An exposed phenylalanine, flanked by arginines along one helix, marks the site considered here on SdhE, a bacterial FAD assembly factor.

Target sequence: MTIFMEVVGKADELIENKRRRLIFRSAHRGIKEMDLIMGAFATAYVPDFTEEELAEYDALLCNNDPDLYNWITEKEPAPKEIAEMAVFVKLLAHRLV

Starting sequence of the 89-residue minibinder: SALKRLINIIKNGINHAQEFEFIIYEEKDPKKKKEYAEKLYKLLEKVEKILEKAYKAAKKEGEKKLIIVELMIKSAERLKKVAEKVINQ

Predicted structure:
């Protein structure tokens, strides 16, 4: 468990490990539509995220899947703090019409 | 509310489980991979017990809350299958 505790969400996490972790978590949510949308977005954008964007996206991914699904598909409005996240705005734009 | 607290605990448990899923995915040593999968499975058994309570509470509160909890149950079931697959290799 020590390795798990050291890897998970720690300030000392190597940036490339964080990029791999965030891409993985984006594609492994368990709702097929969300896995496809978020997986494609993360693959395209996370490699170029700044450290601030990585931290913001990490926090976004900690929301529960039902809420994330409803916000990404616009079935419910995202709360102000989520809607104003630069990474969430990018995610919605990438989902595209 | 009691349901809101249960959902928050479940959310934290599922987040923890998804981090285990990544660690298992990256682990090269089959013995360590299996050990992590067994820990993931035990975590998910605890999460499922809390989900049972949340499901009962959500049935009383309405369809919106019930749908949220049902989706969380499906997430936990997927993660449990991930663990089982590795354990049974």

Every complex described is a computed model, and every binding outcome is a prediction drawn from such models.

The binder's first helix lies against that phenylalanine, Phe24, and its neighbours Arg20, Arg21 and Arg25. Its third helix meets the target around Pro66. Each candidate carries one or two mutations in the binder and is compared with the baseline, the best design up to that point, beginning with the starting sequence.

## Candidate 1: Y25K

Y25K makes the design far less likely to bind, by the model. Binder Tyr25, on the first helix, rests against target Phe24, whereas the lysine variant has no reliably predicted position on the target. A flexible, charged chain is probably a poor substitute for a ring beside this aromatic surface.

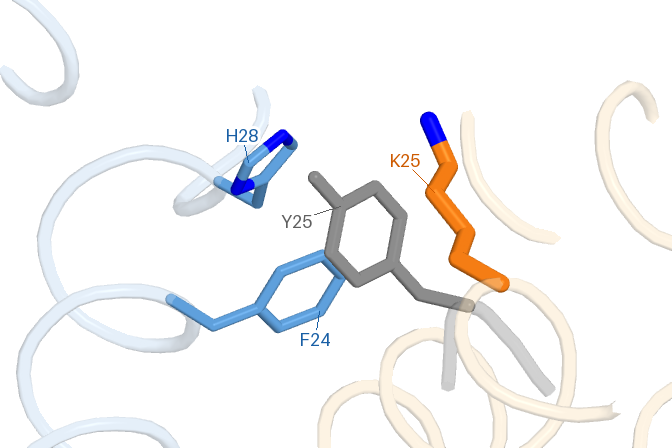
Y25K near target Phe24 and His28, with the old side chain in gray, the new one in orange and target residues in blue. Only one of the repeated predictions is pictured each time, with dashes for its possible hydrogen bonds; the discussion ignores those that don't recur across predictions.

## Candidate 2: F20P

With F20P, predicted binding becomes much less likely. Binder Phe20 has no consistent contact with the target, yet the variant cannot be placed with confidence. Proline lacks the backbone hydrogen needed for helical hydrogen bonding, so it may distort the first helix, which carries much of the interface.

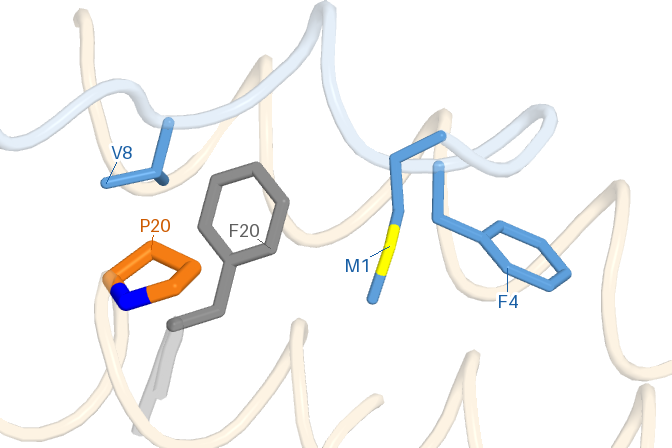
F20P with target Met1, Phe4 and Val8.

## Candidate 3: K11E and Q18F

The model rates the first-helix pair K11E and Q18F far less likely to bind. Binder Lys11 lies against target Asn63 and Asn64; Glu11 keeps only Asn64, adding a hydrogen bond to it. Binder Gln18 hydrogen bonds to target Arg25 and Asp65, while Phe18 simply leans on Arg25 and Arg29.

Binder Glu19 also loses its salt bridge to target Arg25, and both it and binder Ile23 leave target Phe4. Disrupted polar contacts could explain the decline, though the two mutations' shares cannot be separated.

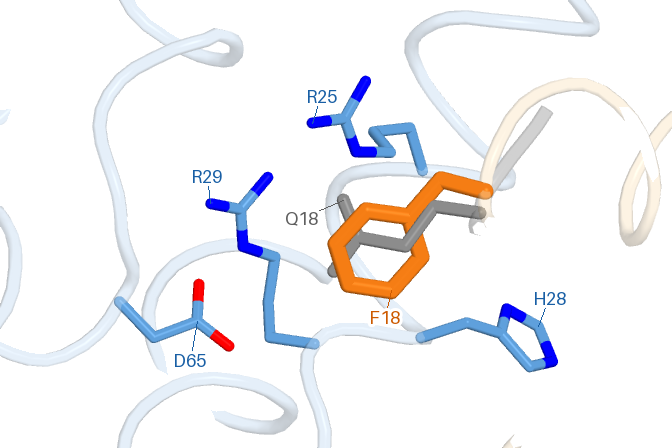
Q18F among target Arg25, His28, Arg29 and Asp65.

## Candidate 4: E19Q

E19Q lowers the modelled likelihood of binding. Binder Glu19, on the first helix, touches target Phe4 and forms a salt bridge with target Arg25. Glutamine, similar in size but neutral, only grazes that arginine, which suggests that the charge matters. Binder Gln18 also loses its bond to target Asp65, and binder Met72 its contact with target Pro66.

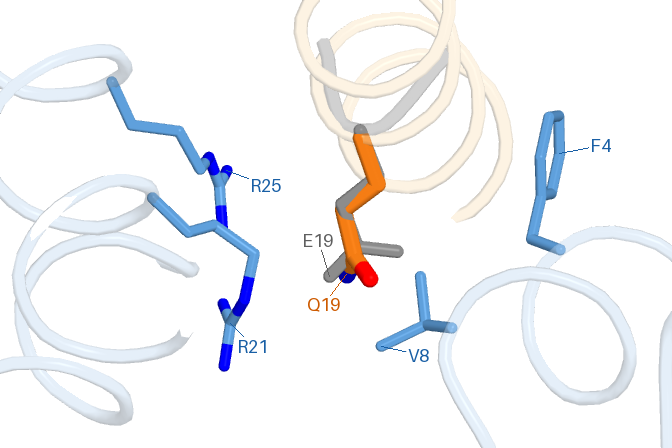
E19Q beside target Phe4, Val8, Arg21 and Arg25.

## Candidate 5: E21V

The E21V variant is far less likely to bind, according to the model. Binder Glu21 sits against target Phe24 and His28, and valine yields no dependable complex. Its short, branched side chain may fail to reach those rings, and it is also less favorable within a helix.

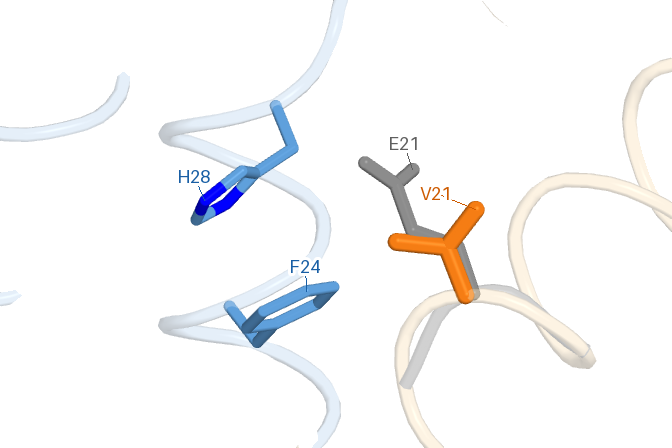
E21V, laid onto the earlier design's pose, near target Phe24 and His28.

## Candidate 6: N15D

N15D sharply reduces the predicted chance of binding. From the first helix, binder Asn15 hydrogen bonds to target Arg25 and to the backbone of target Cys62, against which it also nestles. Aspartate forms a salt bridge with Arg25 but gives up Cys62, and binder Met72 loses target Pro66.

Asparagine's amide can both donate and accept hydrogen bonds, while a carboxylate only accepts. Linking two parts of the target appears to be worth more here than an added charge pair.

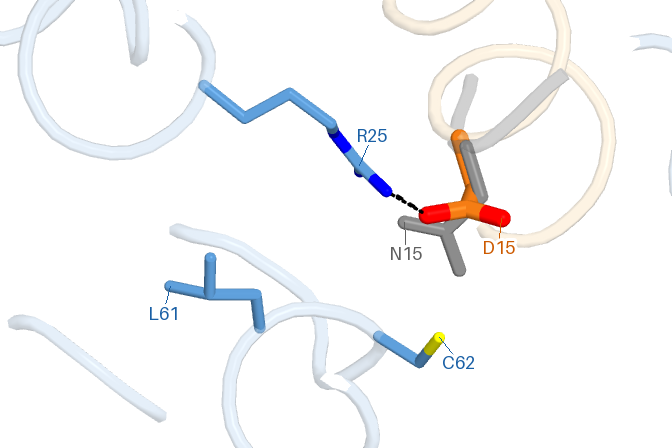
N15D with target Arg25, Leu61 and Cys62.

## Candidate 7: E19W

The model finds binding less likely with E19W. The binder's new tryptophan spreads over target Phe4, Val7, Val8 and Arg21 but cannot replace glutamate's salt bridge to target Arg25. Meanwhile, binder Gln18, Ile23 and Lys64 part from target Asp65, Phe4 and Glu76, respectively. Broader nonpolar contact apparently does not repay these losses.

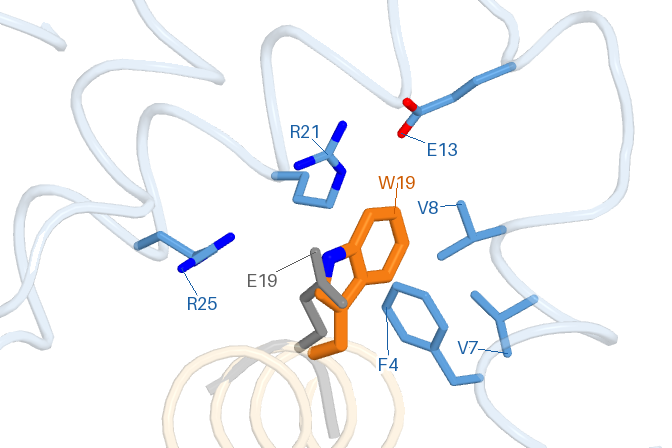
E19W amid target Phe4, Val7, Val8, Glu13, Arg21 and Arg25.

## Candidate 8: E21S and F22E

Together, E21S and F22E leave the design much less likely to bind in the model. In the baseline, binder Glu21 touches target Phe24 and His28, and binder Phe22 fits among target Arg20, Arg21 and Phe24. The variant has no trustworthy bound arrangement. Both mutations plausibly strip packing from around Phe24, and either could be responsible.

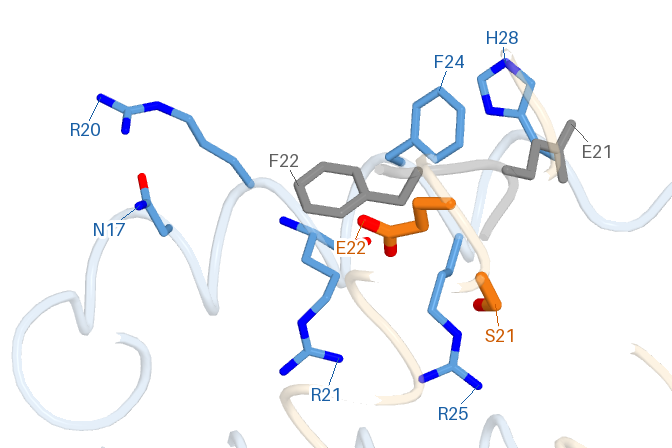
E21S and F22E facing target Asn17, Arg20, Arg21, Phe24, Arg25 and His28.

## Candidate 9: I7Y and F20I

Combining I7Y and F20I makes the design more likely to bind, by the model. Binder Ile7 only brushes target Asn64, and Tyr7 has no lasting target contact; neither does phenylalanine or isoleucine at binder position 20. Binder Gln18 even loses its bond to target Asp65.

The contacts do not explain the gain, and neither first-helix mutation can be credited alone. Both are carried into the new baseline.

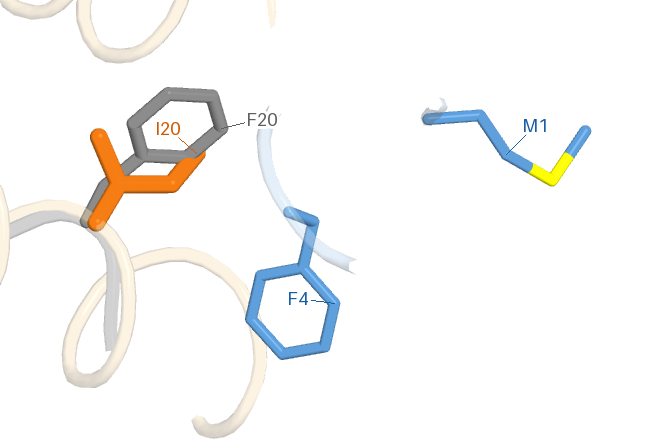
F20I near target Met1 and Phe4.

## Candidate 10: N15F and Y25W

Predicted binding is far less likely when N15F accompanies Y25W. Binder Asn15 links target Arg25 and Cys62 in the baseline, and binder Tyr25 meets target Phe24, but the variant's placement is uncertain. Phenylalanine cannot supply asparagine's hydrogen bonds, and tryptophan may be too bulky, although its own effect is not isolated.

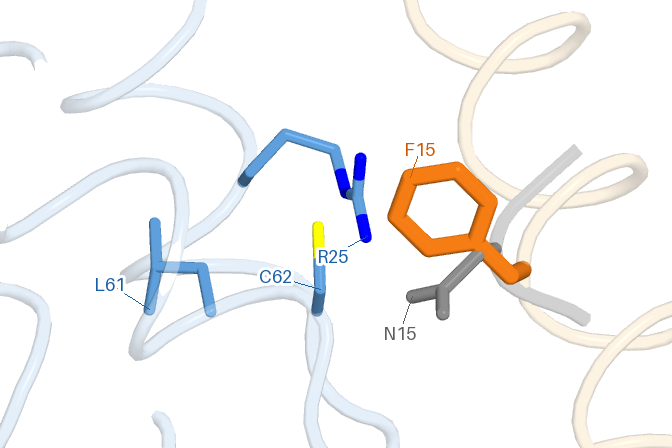
N15F beside target Arg25, Leu61 and Cys62.

## Candidate 11: N15D and R78F

Pairing N15D with R78F brings a large drop in the computed likelihood of binding. Binder Arg78, on the third helix, lies against target His28 and hydrogen bonds to its backbone, a bond that a phenyl ring cannot make. Binder Asn15's link between target Arg25 and Cys62 is also at stake, and no convincing complex emerges. Since N15D alone is already damaging in candidate 6, this says little about R78F.

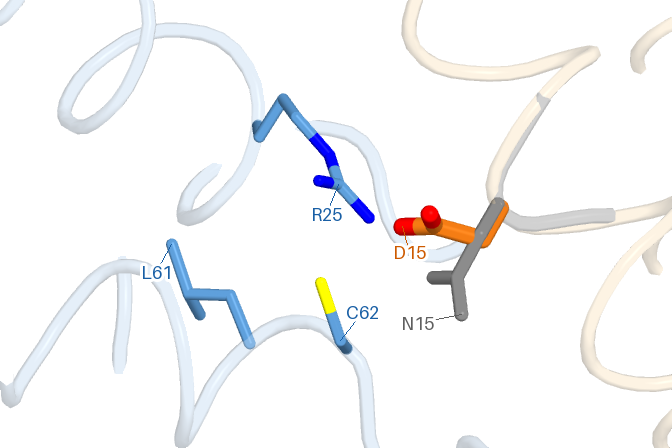
N15D, with the variant laid onto the earlier design's pose, near target Arg25, Leu61 and Cys62.

## Candidate 12: N15D

Applied alone to the current baseline, N15D again makes binding far less likely in the model. This time no reliable complex shows what replaces binder Asn15's bonds to target Arg25 and Cys62. The same outcome in two backgrounds strengthens the inference that this position needs its amide.

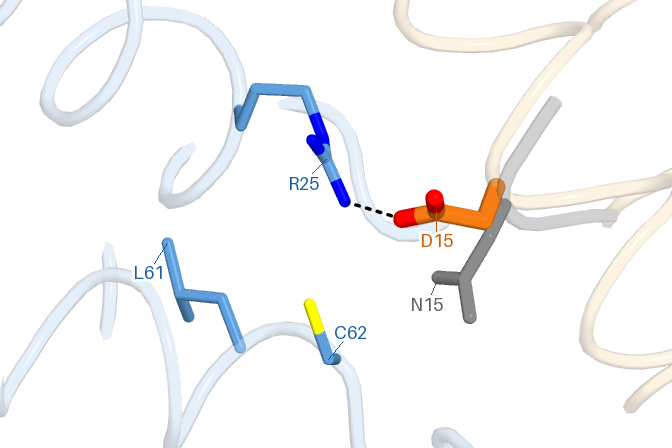
N15D alongside target Arg25, Leu61 and Cys62.

## Candidate 13: M72N

M72N gives a design that the model considers far more likely to bind. Binder Met72, on the third helix, touches target Pro66. Asparagine preserves that contact and adds a hydrogen bond to target Asn64, in the adjoining loop. Elsewhere, binder Gln18 regains its bond to target Asp65, and binder Glu19 gains a salt bridge with target Lys10.

A short polar side chain seems to suit this spot because it can partner the loop's amide while staying beside the proline. M72N joins the baseline.

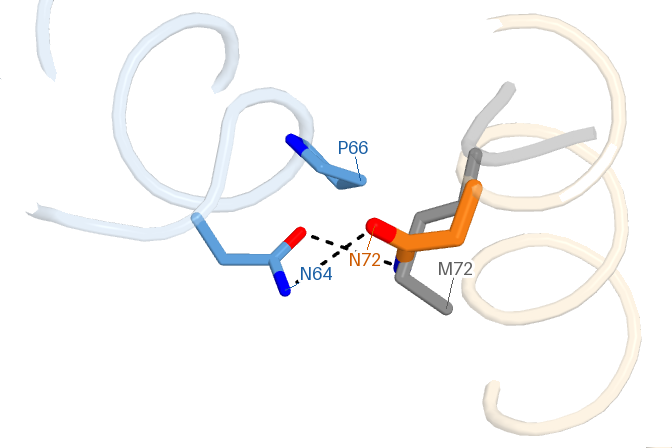
M72N next to target Asn64 and Pro66.

## Candidate 14: E19D

E19D leaves the predicted likelihood of binding about the same. Binder Glu19 forms salt bridges with target Lys10 and Arg25; aspartate pairs with target Arg21 and Arg25 and touches Phe4. Binder His16, Gln18 and Tyr36 gain packing against target Thr2, Arg25 and Val7, respectively, while Gln18 loses target Asp65.

Set beside glutamine and tryptophan, this result suggests that negative charge matters more here than exact length. The baseline keeps Glu19.

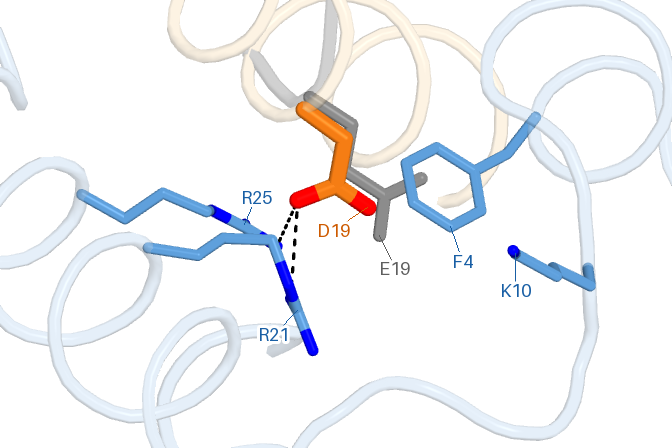
E19D among target Phe4, Lys10, Arg21 and Arg25.

## Candidate 15: E19K and Y25F

With E19K and Y25F, the modelled chance of binding falls steeply. Binder Phe25 still meets target Phe24, as tyrosine does. Binder Lys19, however, forfeits the salt bridges to target Lys10 and Arg25 and scarcely reaches the arginine. Charge reversal beside a basic patch is the more plausible cause, but Y25F is not tested separately.

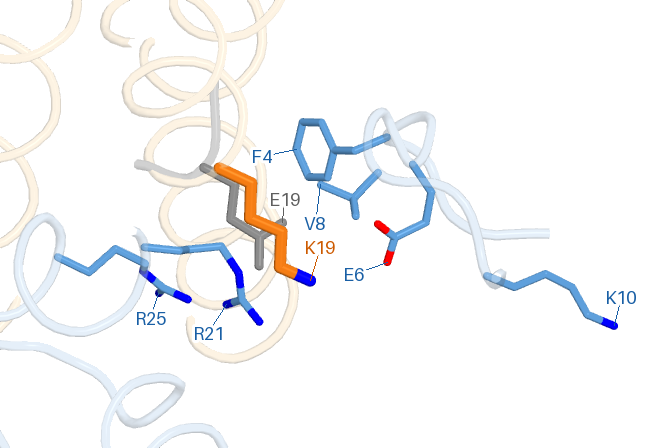
E19K with target Phe4, Glu6, Val8, Lys10, Arg21 and Arg25.

## Candidate 16: L71S

L71S raises the predicted likelihood of binding. Both leucine and serine touch target Pro66 from the binder's third helix. With serine, binder Ile67 also reaches Pro66, binder Ile68 meets target Asn64, and binder Gln18 settles against target Arg25. In exchange, binder Lys11 loses target Asn63, Gln18 loses target Asp65, and binder Glu19 loses its packing against Arg25 while keeping the salt bridge.

The smaller side chain may let the neighbouring isoleucines sit closer to the target. L71S is carried forward.

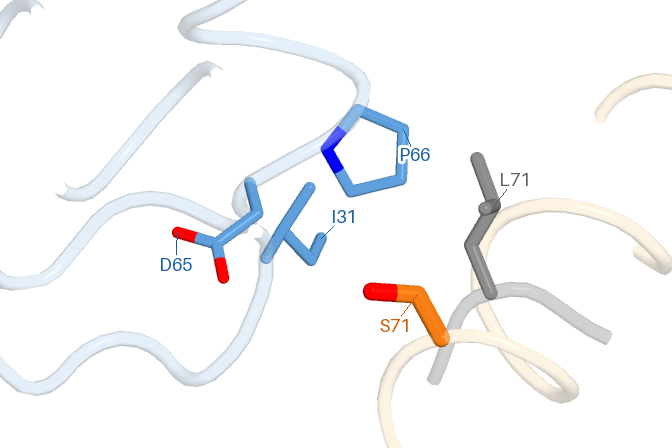
L71S near target Ile31, Asp65 and Pro66.

## Candidate 17: F22E

By the model, the F22E variant is far less likely to bind. Binder Phe22 nestles among target Arg20, Arg21 and Phe24, and with glutamate no credible complex is obtained. An acid might look attractive near two arginines, but their carbon chains and flat ends also offer packing surfaces, which a ring probably covers better.

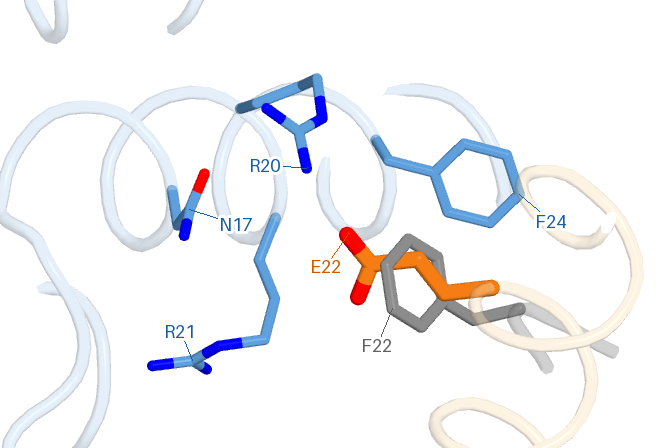
F22E facing target Asn17, Arg20, Arg21 and Phe24.

## Candidate 18: Q18D

Binding is predicted to be less likely after Q18D. Binder Gln18 touches and hydrogen bonds to target Arg25; aspartate stays in contact and forms a salt bridge. However, binder Asn15 loses its bond to the target's Cys62 backbone, and binder Glu19 loses both packing and a salt bridge with target Arg21. The new charge pair seems to come at its neighbours' expense.

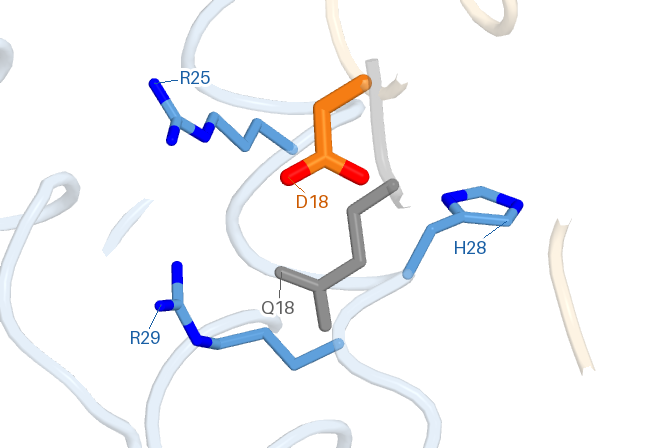
Q18D beside target Arg25, His28 and Arg29.

## Candidate 19: E26K

E26K greatly lowers the computed chance of binding. Binder Glu26, near the end of the first helix, lies along target Arg20 and forms a salt bridge with it. Lysine instead hydrogen bonds to target Asn17, which presumably cannot offset exchanging attraction to the arginine for repulsion.

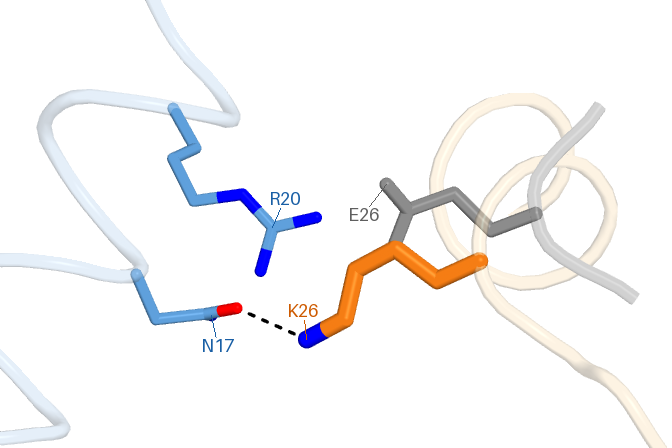
E26K with target Asn17 and Arg20.

## The resulting design

The best design of the series carries I7Y, F20I, L71S and M72N. It is predicted to be far more likely to bind than the starting design, and its interface is modelled with confidence.

Final sequence: SALKRLYNIIKNGINHAQEIEFIIYEEKDPKKKKEYAEKLYKLLEKVEKILEKAYKAAKKEGEKKLIIVESNIKSAERLKKVAEKVINQ

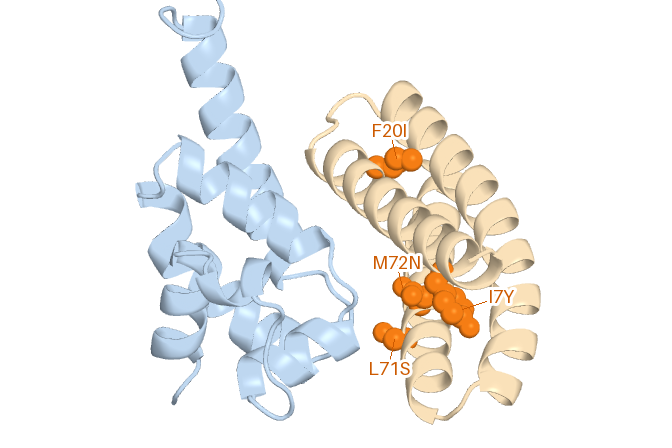
The whole final complex, with the target in pale blue, the binder in pale orange and side chains that differ from the start as orange spheres.

On the binder's first helix, the predictions favor aromatic rings at positions 22 and 25, which join Glu21 around target Phe24. They favor acids facing the arginines: glutamate or aspartate at binder position 19 for target Arg21 and Arg25, and glutamate at 26 for target Arg20. Neutral amides are preferred at binder positions 15 and 18, both bonding to target Arg25, with Asn15 also reaching the target's Cys62 backbone.

On the third helix, the favored residues are a small serine at 71, beside target Pro66, and an asparagine at 72 that bonds to target Asn64. Binder Ile67 and Ile68 also touch Pro66, binder Lys64 pairs with target Glu76, and binder Arg78 bonds to the target's His28 backbone, though none of these is tested alone.

The predictions argue against proline within the binder's first helix, valine at 21, charged replacements for the rings at 22 and 25, losing the negative charge at 19 and reversing it at 26. They also discourage adding an acid merely because a target arginine is near: at binder positions 15, 18 and 22, the model prefers the amide or ring already in place.